# Mutating a minibinder against a DUF3426 domain

Our target was a DUF3426 domain-containing protein from a Myxococcales bacterium.

Target sequence: MRRCYARERLVDQFPVFGEDGFSKVGGLGPDAFRITLYRDAELASAAVDTTEIPGSPGEYRLGFTPDAAGIWEVEIAYVAGRQVYAEQYEVIEPVVVGSSRPPGQG

Starting binder: MSEEEMRRRYEELKREYERAKREAERLLPNLSPKEYEYYRRRIDLATESFEEAAGPAEALFSLKQAYKIVLFIIRRARRAQ

The predicted pose of the binder on its target:
């Protein structure tokens, strides 16, 4: 499970499979997906964006910025099919005691 | 990866998944009632996803996702003890 910092943009990647369960579906925009976000097993609110990865048809990047520490879980449902991408992230507060370093370093 | 290799990897991982799923289910009662209900739902949906996949690439990918979920539940539930 990935460890991430709160208030730092988190990105991840997911595929969309076609009706044959083998080839991938390119050209999908944000309306192709229904996205649900949870923090500590409760519905959470954050803007989640999706973009097709250039040069990789049918592969998509998701991104959002978790605003608090916790276990975050994303569900991305493909509206035209039955597929649901799900992933978990451990989000922690950066330790900034006497430090000028921004969150997300090391 | 060939379709035959995807099926072979699926069957191998399926056995590991079933073992991990049984352990996750054994540990679920250690979680709060809210977390229990939530992760029970996650297991059921994840299982349905790979069992209902239309073909081998989708099936293997979905099974990998399900395996990650059950391993996370095990880790989380052991920490709750």
């Amino acid at each position: 499970m990935r460890r991430c910092y709160a208030r730092e943009r988190l990105v991840d990647q997911f595929p969309v499979f076609g009706e044959d369960g083998f080839s991938k579906v390119g050209g999908l925009g944000p309306d192709a997906f229904r996205i649900t976000l949870y923090r500590d097993a409760e519905l959470a609110s954050a803007a989640v964006d999706t973009t097709e990865i250039p040069g990789s048809p049918g592969e998509y990047r998701l991104g959002f910025t978790p605003d608090a520490a916790g276990i975050w879980e994303v569900e991305i449902a493909y509206v035209a099919g039955r597929q649901v991408y799900a992933e978990q992230y451990e989000v922690i507060e950066p330790v900034v005691v006497g430090s000028s370093r921004p969150p997300g370093q090391g | 990866m060939s379709e035959e290799e995807m099926r072979r990897r699926y069957e191998e991982l399926k056995r590991e998944y079933e073992r991990a799923k049984r352990e996750a289910e054994r540990l679920l009662p250690n979680l709060s009632p809210k977390e229990y209900e939530y992760y029970r739902r996650r297991i059921d949906l994840a299982t349905e996803s790979f069992e209902e996949a239309a073909g081998p690439a989708e099936a293997l990918f979905s099974l990998k996702q399900a395996y990650k979920i059950v391993l996370f539940i095990i880790r989380r539930a052991r920490r709750a003890q």

Every structure and outcome here came from computational prediction, and none has been tested experimentally.

## 1. S49N+E58Q

We began with Ser49, on the binder's second helix, which had no lasting contact, and Glu58, on its third, which lay against the target's Phe17, Gly21 and Gln83. The variant was predicted to bind better and became the baseline.

Asn49 hydrogen-bonded to the backbone of target Val84, while Gln58 kept the Phe17 and Gly21 contacts. The new bond may have helped, though this pair couldn't separate the two effects.

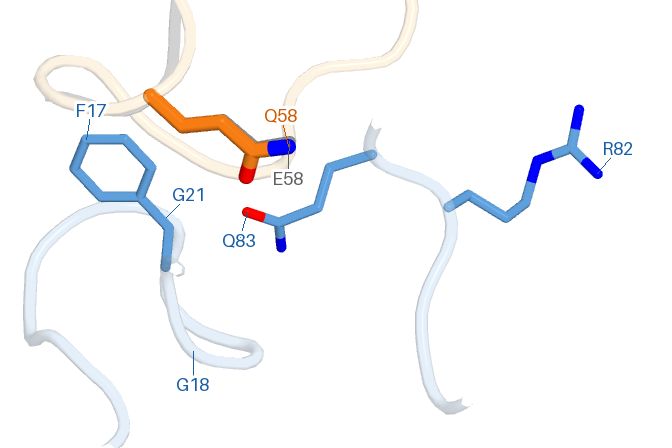
E58Q near target Phe17, Gly21 and Gln83, with the old side chain gray, the new one orange and the target blue. Only one of the repeated predictions is pictured each time, with dashes for its possible hydrogen bonds; the description keeps to bonds found in a majority of the models.

## 2. R42K+N49T

Arg42, on helix 2, formed salt bridges with target Glu73 and Glu75, and Asn49 held that new backbone bond. Predicted binding stayed about the same, so the baseline stood.

Lys42 preserved both bridges, suggesting that positive charge was enough. Thr49 only grazed target Val84, so the hydrogen bond appeared dispensable in this combination.

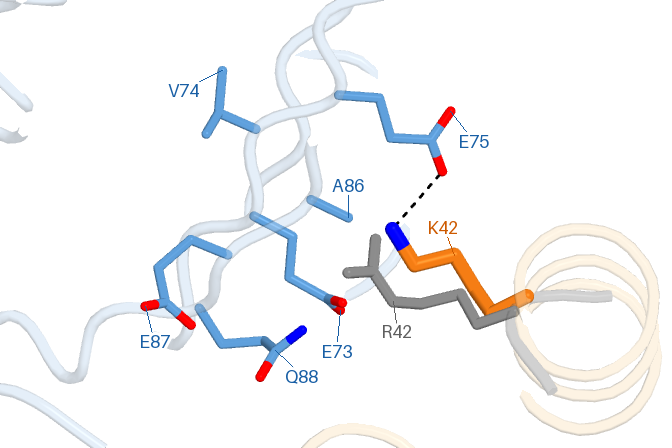
R42K beside target Glu73 and Glu75.

## 3. Y39N+G55N

Tyr39, on helix 2, brushed target Glu73, and Gly55, in the loop before helix 3, skimmed target Asp20 and Gly21. This pair was predicted to bind far worse.

The model couldn't place the binder reliably, leaving no contacts to interpret. Glycine allows unusual backbone angles, so losing it might have strained the loop, but losing the tyrosine could also have mattered.

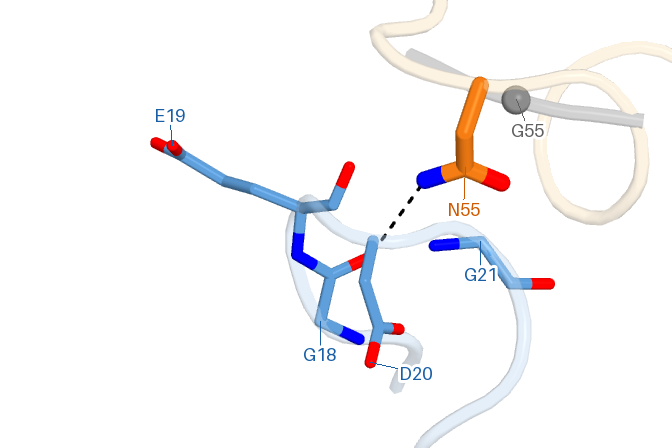
G55N near target Asp20 and Gly21.

## 4. G55L+F72E

Here the lightly touching Gly55 changed along with Phe72, on helix 3, which rested on target Met1 and Ile71. The model predicted far worse binding.

Leu55 added no real contact. Glu72 lay against target Met1 and Gln88, and binder Arg76 took over Ile71. Putting a charge on a hydrophobic patch was probably costly, although the loop remained a suspect.

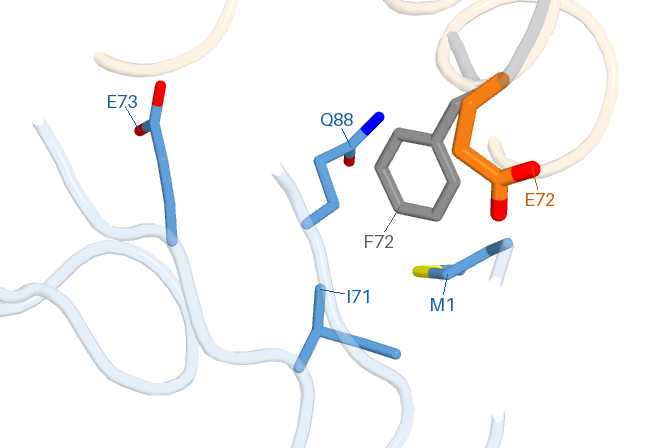
F72E among target Met1, Ile71 and Gln88.

## 5. Q58E+F61Y

Gln58 sat against target Phe17 and Gly21, and Phe61, a turn further along helix 3, against target Pro15, Phe17 and Tyr85. The variant was predicted to bind worse.

Glu58 regained target Gln83 and Tyr61 kept the same three partners, but binder Gln65 stopped packing on target Tyr85. Perhaps the added hydroxyl fitted poorly among those rings; the restored charge was another candidate.

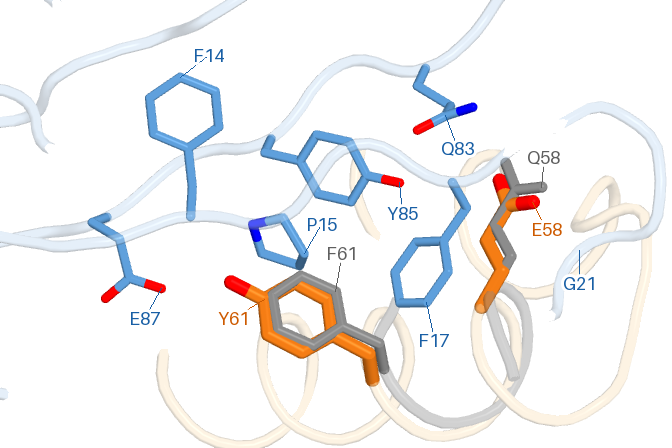
Q58E+F61Y with target Pro15, Phe17, Gly21, Gln83 and Tyr85.

## 6. L45R+G55T

Leu45, on helix 2, leaned on target Val84, while Gly55 sat at the fringe of the target's Asp20 and Gly21. Together, the mutations were predicted to bind far worse.

Arg45 formed a salt bridge with target Glu75, and Thr55 met target Glu19. But the binder shifted, and its Arg41 lost both Glu75 and target Tyr38. The new arginine may simply have displaced an existing partner. Every Gly55 replacement had now fared badly, though never alone.

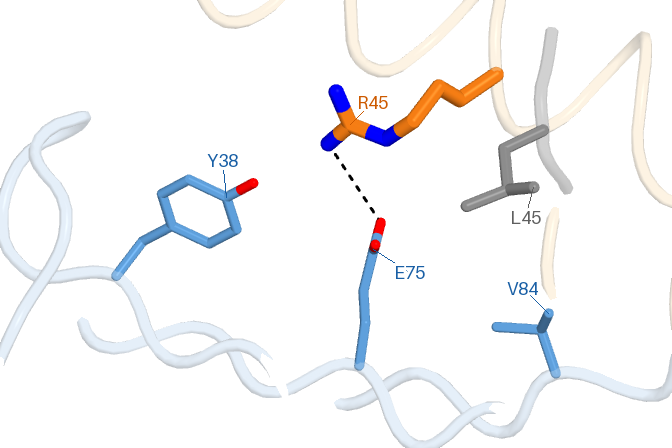
L45R near target Glu75 and Val84.

## 7. N49D+K68I

Asn49 bonded to the backbone of target Val84, and Lys68, on helix 3, paired with target Glu87. Predicted binding was far worse.

Both replacements made only glancing contact, and binder Arg41 lost its hydrogen bond to target Tyr38. Aspartate lacks asparagine's hydrogen-bond donor and brings negative charge to a largely acidic surface, which may have compounded the lost salt bridge.

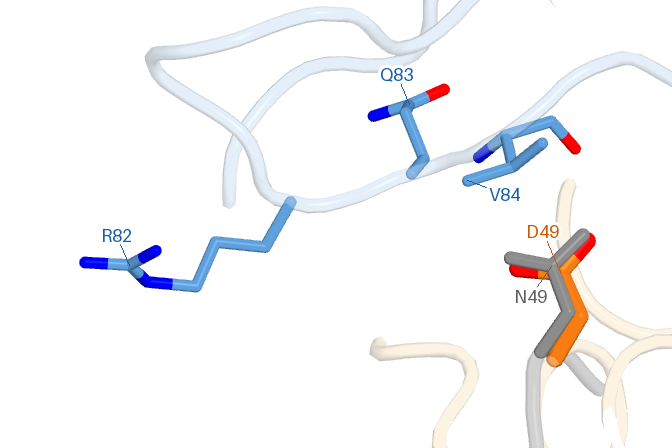
N49D beside target Arg82, Gln83 and Val84.

## 8. K34R+Y38G

On helix 2, Lys34 formed a salt bridge with target Glu42. The binder's Tyr38 nestled against the target's own Tyr38, Ala41 and Glu73, hydrogen-bonding to that glutamate. This variant was predicted to bind far worse than the baseline.

Arg34 scarcely reached its partner, and Gly38 held on to nothing. Removing a well-packed ring, and putting flexible glycine in a helix, seemed the likelier cause.

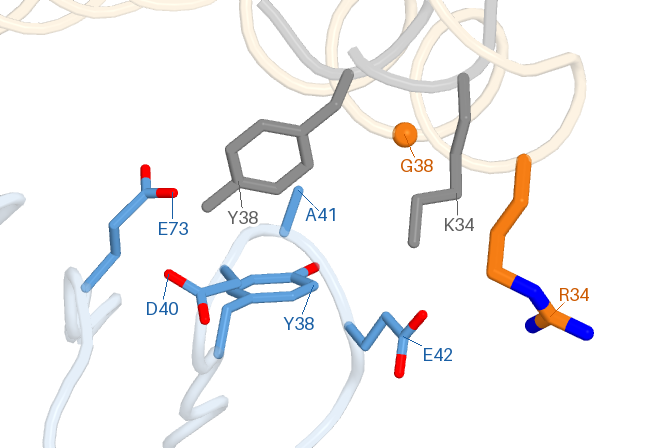
K34R+Y38G facing target Tyr38, Ala41, Glu42 and Glu73.

## 9. Y38H

Now binder Tyr38 changed alone, in its niche among target Tyr38, Ala41 and Glu73. The variant was predicted to bind far better, and we carried it forward as the baseline.

His38 kept all three partners and the hydrogen bond. Nearby, binder Arg42 gained a hydrogen bond to target Gln88, and binder Leu45 settled against target Glu75. The smaller polar ring plausibly let helix 2 seat more snugly.

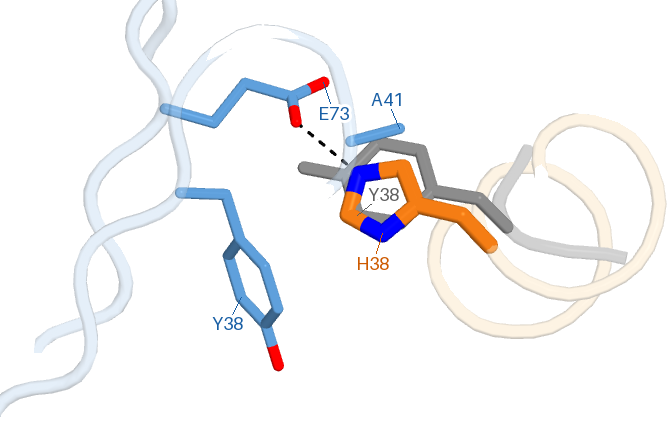
Y38H with target Tyr38, Ala41 and Glu73.

## 10. Q58E

Gln58 touched target Phe17 and Gly21, with a backbone hydrogen bond to the latter. Restoring glutamate left predicted binding essentially unchanged, and we kept glutamine.

Glu58 retained those contacts and added target Gln83, while binder Pro56 left target Phe22. Although the background differed, this pointed to S49N behind variant 1's gain and F61Y behind variant 5's loss.

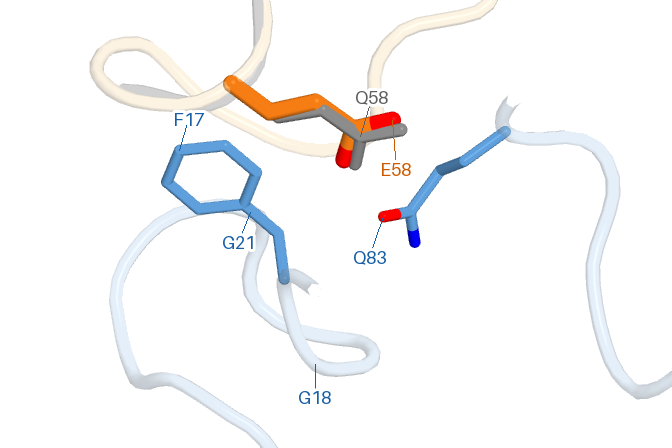
Q58E near target Phe17, Gly21 and Gln83.

## 11. K68A

Lys68 supplied the salt bridge to target Glu87. With alanine there, the design was predicted to bind about equally well, and the baseline stayed.

Ala68 merely brushed target Gln88, so the bridge apparently contributed little. That made Asp49 the stronger suspect in variant 7, though isoleucine might behave differently from alanine.

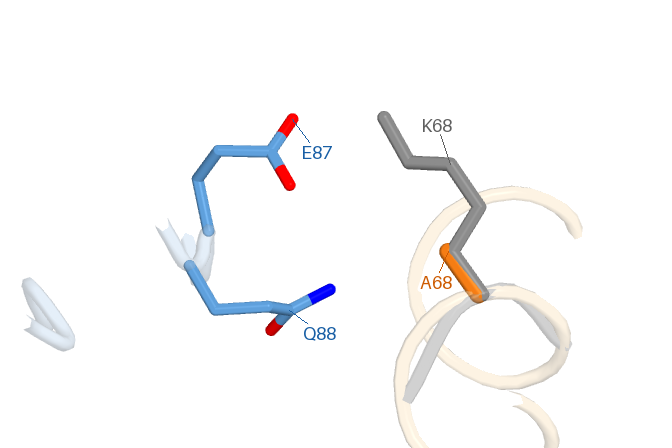
K68A near target Glu87 and Gln88.

## 12. Q58F+R75K

Gln58 lay on target Phe17 and Gly21, whereas Arg75, late in helix 3, hardly reached target Met1 and Glu90. The prediction was for worse binding.

Phe58 met target Phe17 and Gln83 and kept the backbone bond, but stopped packing on Gly21. Lys75 had no stable partner. A bulky ring may have suited this target loop poorly.

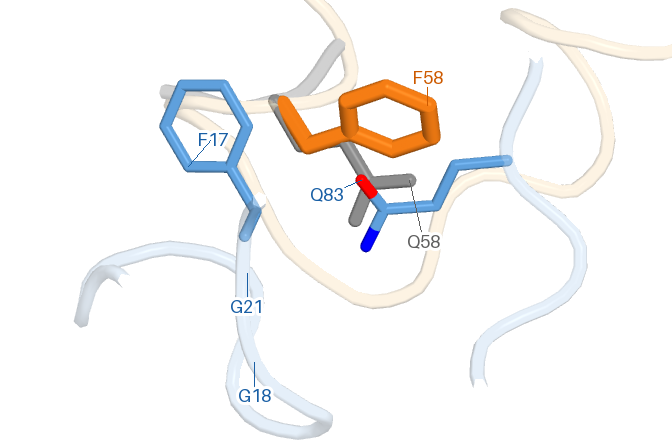
Q58F beside target Phe17, Gly21 and Gln83.

## 13. E52Q+A57V

Glu52, on helix 2, paired with target Arg82. Ala57, early in helix 3, touched target Phe22 and made a backbone hydrogen bond to target Gly21. The variant was predicted to bind much like the baseline, which we retained.

Gln52 still rested on Arg82, without the salt bridge. Val57 traded its backbone bond for contact with target Phe17, and binder Pro56 left Phe22. Gains and losses may have balanced.

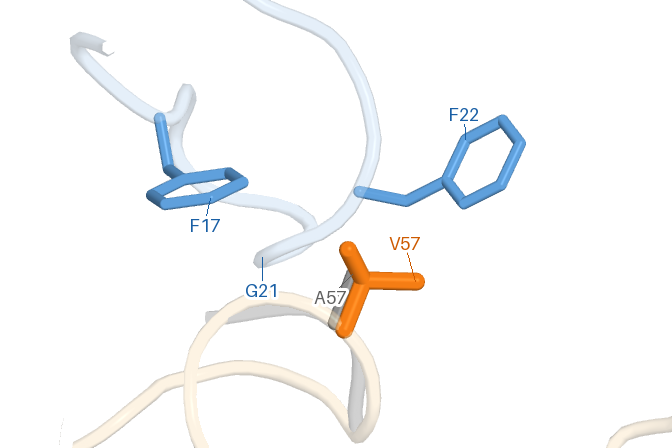
A57V with target Phe17, Gly21 and Phe22.

## 14. A57V

What about changing only Ala57, with its contacts to target Gly21 and Phe22? Predicted binding hardly moved, and alanine stayed.

Val57 again lay against target Phe17 and Phe22 without the backbone bond. Extra hydrophobic contact perhaps compensated. By comparison, the Glu52 salt bridge in variant 13 looked expendable.

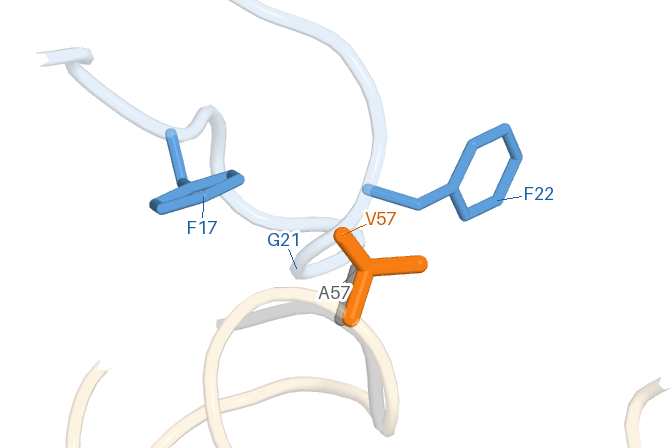
A57V alone, facing target Phe17, Gly21 and Phe22.

## 15. Q58D+I69E

Gln58 contacted target Phe17 and Gly21, while Ile69, on helix 3, grazed target Ala86 and Gln88. This combination was predicted to bind worse.

Asp58 kept its contacts, but Glu69 put negative charge near target Glu73. Binder Tyr39 and Arg42 found new hydrogen bonds, yet Arg42 lost target Gln88, and binder Gln65 stopped packing on target Tyr85. Repulsion was a plausible cause, though aspartate wasn't tested alone.

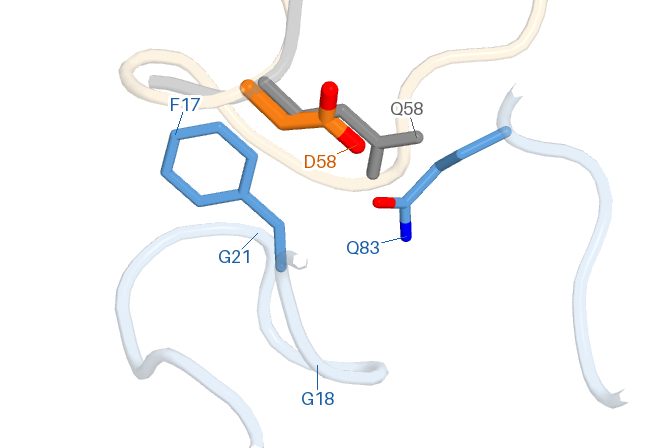
Q58D near target Phe17 and Gly21.

## 16. E35L+R75V

Glu35, on helix 2, just reached target Ala41, and Arg75 lightly touched target Met1 and Glu90. The model predicted no real change in binding, so neither mutation was kept.

Leu35 remained marginal and Val75 made no lasting contact. Both positions appeared peripheral, which made Phe58 the likelier problem in variant 12.

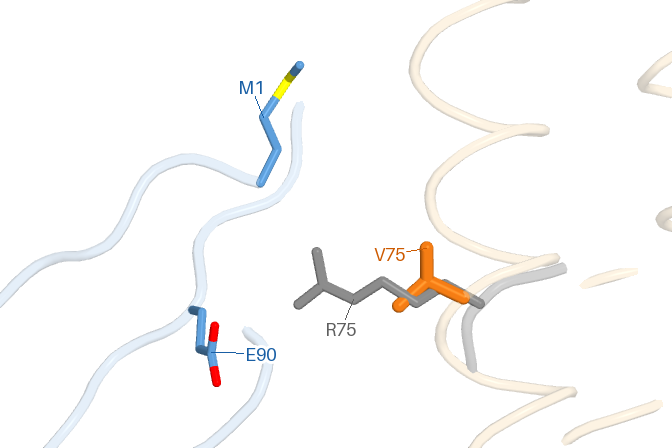
R75V near target Met1 and Glu90.

## 17. H38F+F72I

His38 packed among target Tyr38, Ala41 and Glu73, bonding to the last, and Phe72 covered target Met1 and Ile71. The variant was predicted to bind worse.

Phe38 kept the packing but couldn't make the hydrogen bond. Binder Tyr39 bonded to Glu73 instead, and binder Leu45 left target Glu75. Ile72 swapped Ile71 for target Gln88. Either the lost polar ring or the lost Ile71 contact could have been responsible.

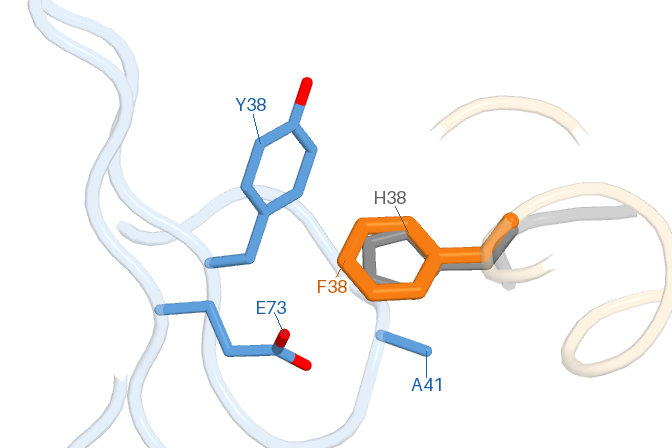
H38F among target Tyr38, Ala41 and Glu73.

## What the predictions favored

The best design was variant 9, carrying Y38H+S49N+E58Q. It was predicted to bind far better than the start, with a confidently modelled interface.

Final sequence: MSEEEMRRRYEELKREYERAKREAERLLPNLSPKEYEHYRRRIDLATENFEEAAGPAQALFSLKQAYKIVLFIIRRARRAQ

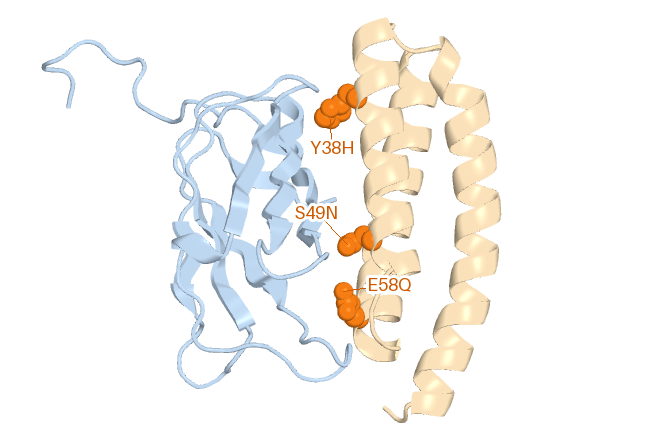
The final complex, with the target pale blue, the binder pale orange and the mutated side chains as orange spheres.

So what did this target want? The clearest predicted preference was for a compact, hydrogen-bonding ring at binder position 38, facing target Tyr38, Ala41 and Glu73. Along the same helix, the favored design had positive side chains at 41 and 42 against target Glu73 and Glu75, and leucine at 45 and a neutral polar residue at 49 against target Val84.

On helix 3, the predictions favored phenylalanine at 61, against target Pro15, Phe17 and Tyr85, and at 72, against target Met1 and Ile71. Position 57 accepted alanine or valine, and 58 glutamine or glutamate. The salt bridges from 52 and 68 appeared optional.

The things to avoid were inferred from paired mutations, so they were less certain: replacing binder Gly55, stripping the ring from 38, putting arginine at 45 or a bulky ring at 58, and adding negative charge at 49, 69 or 72.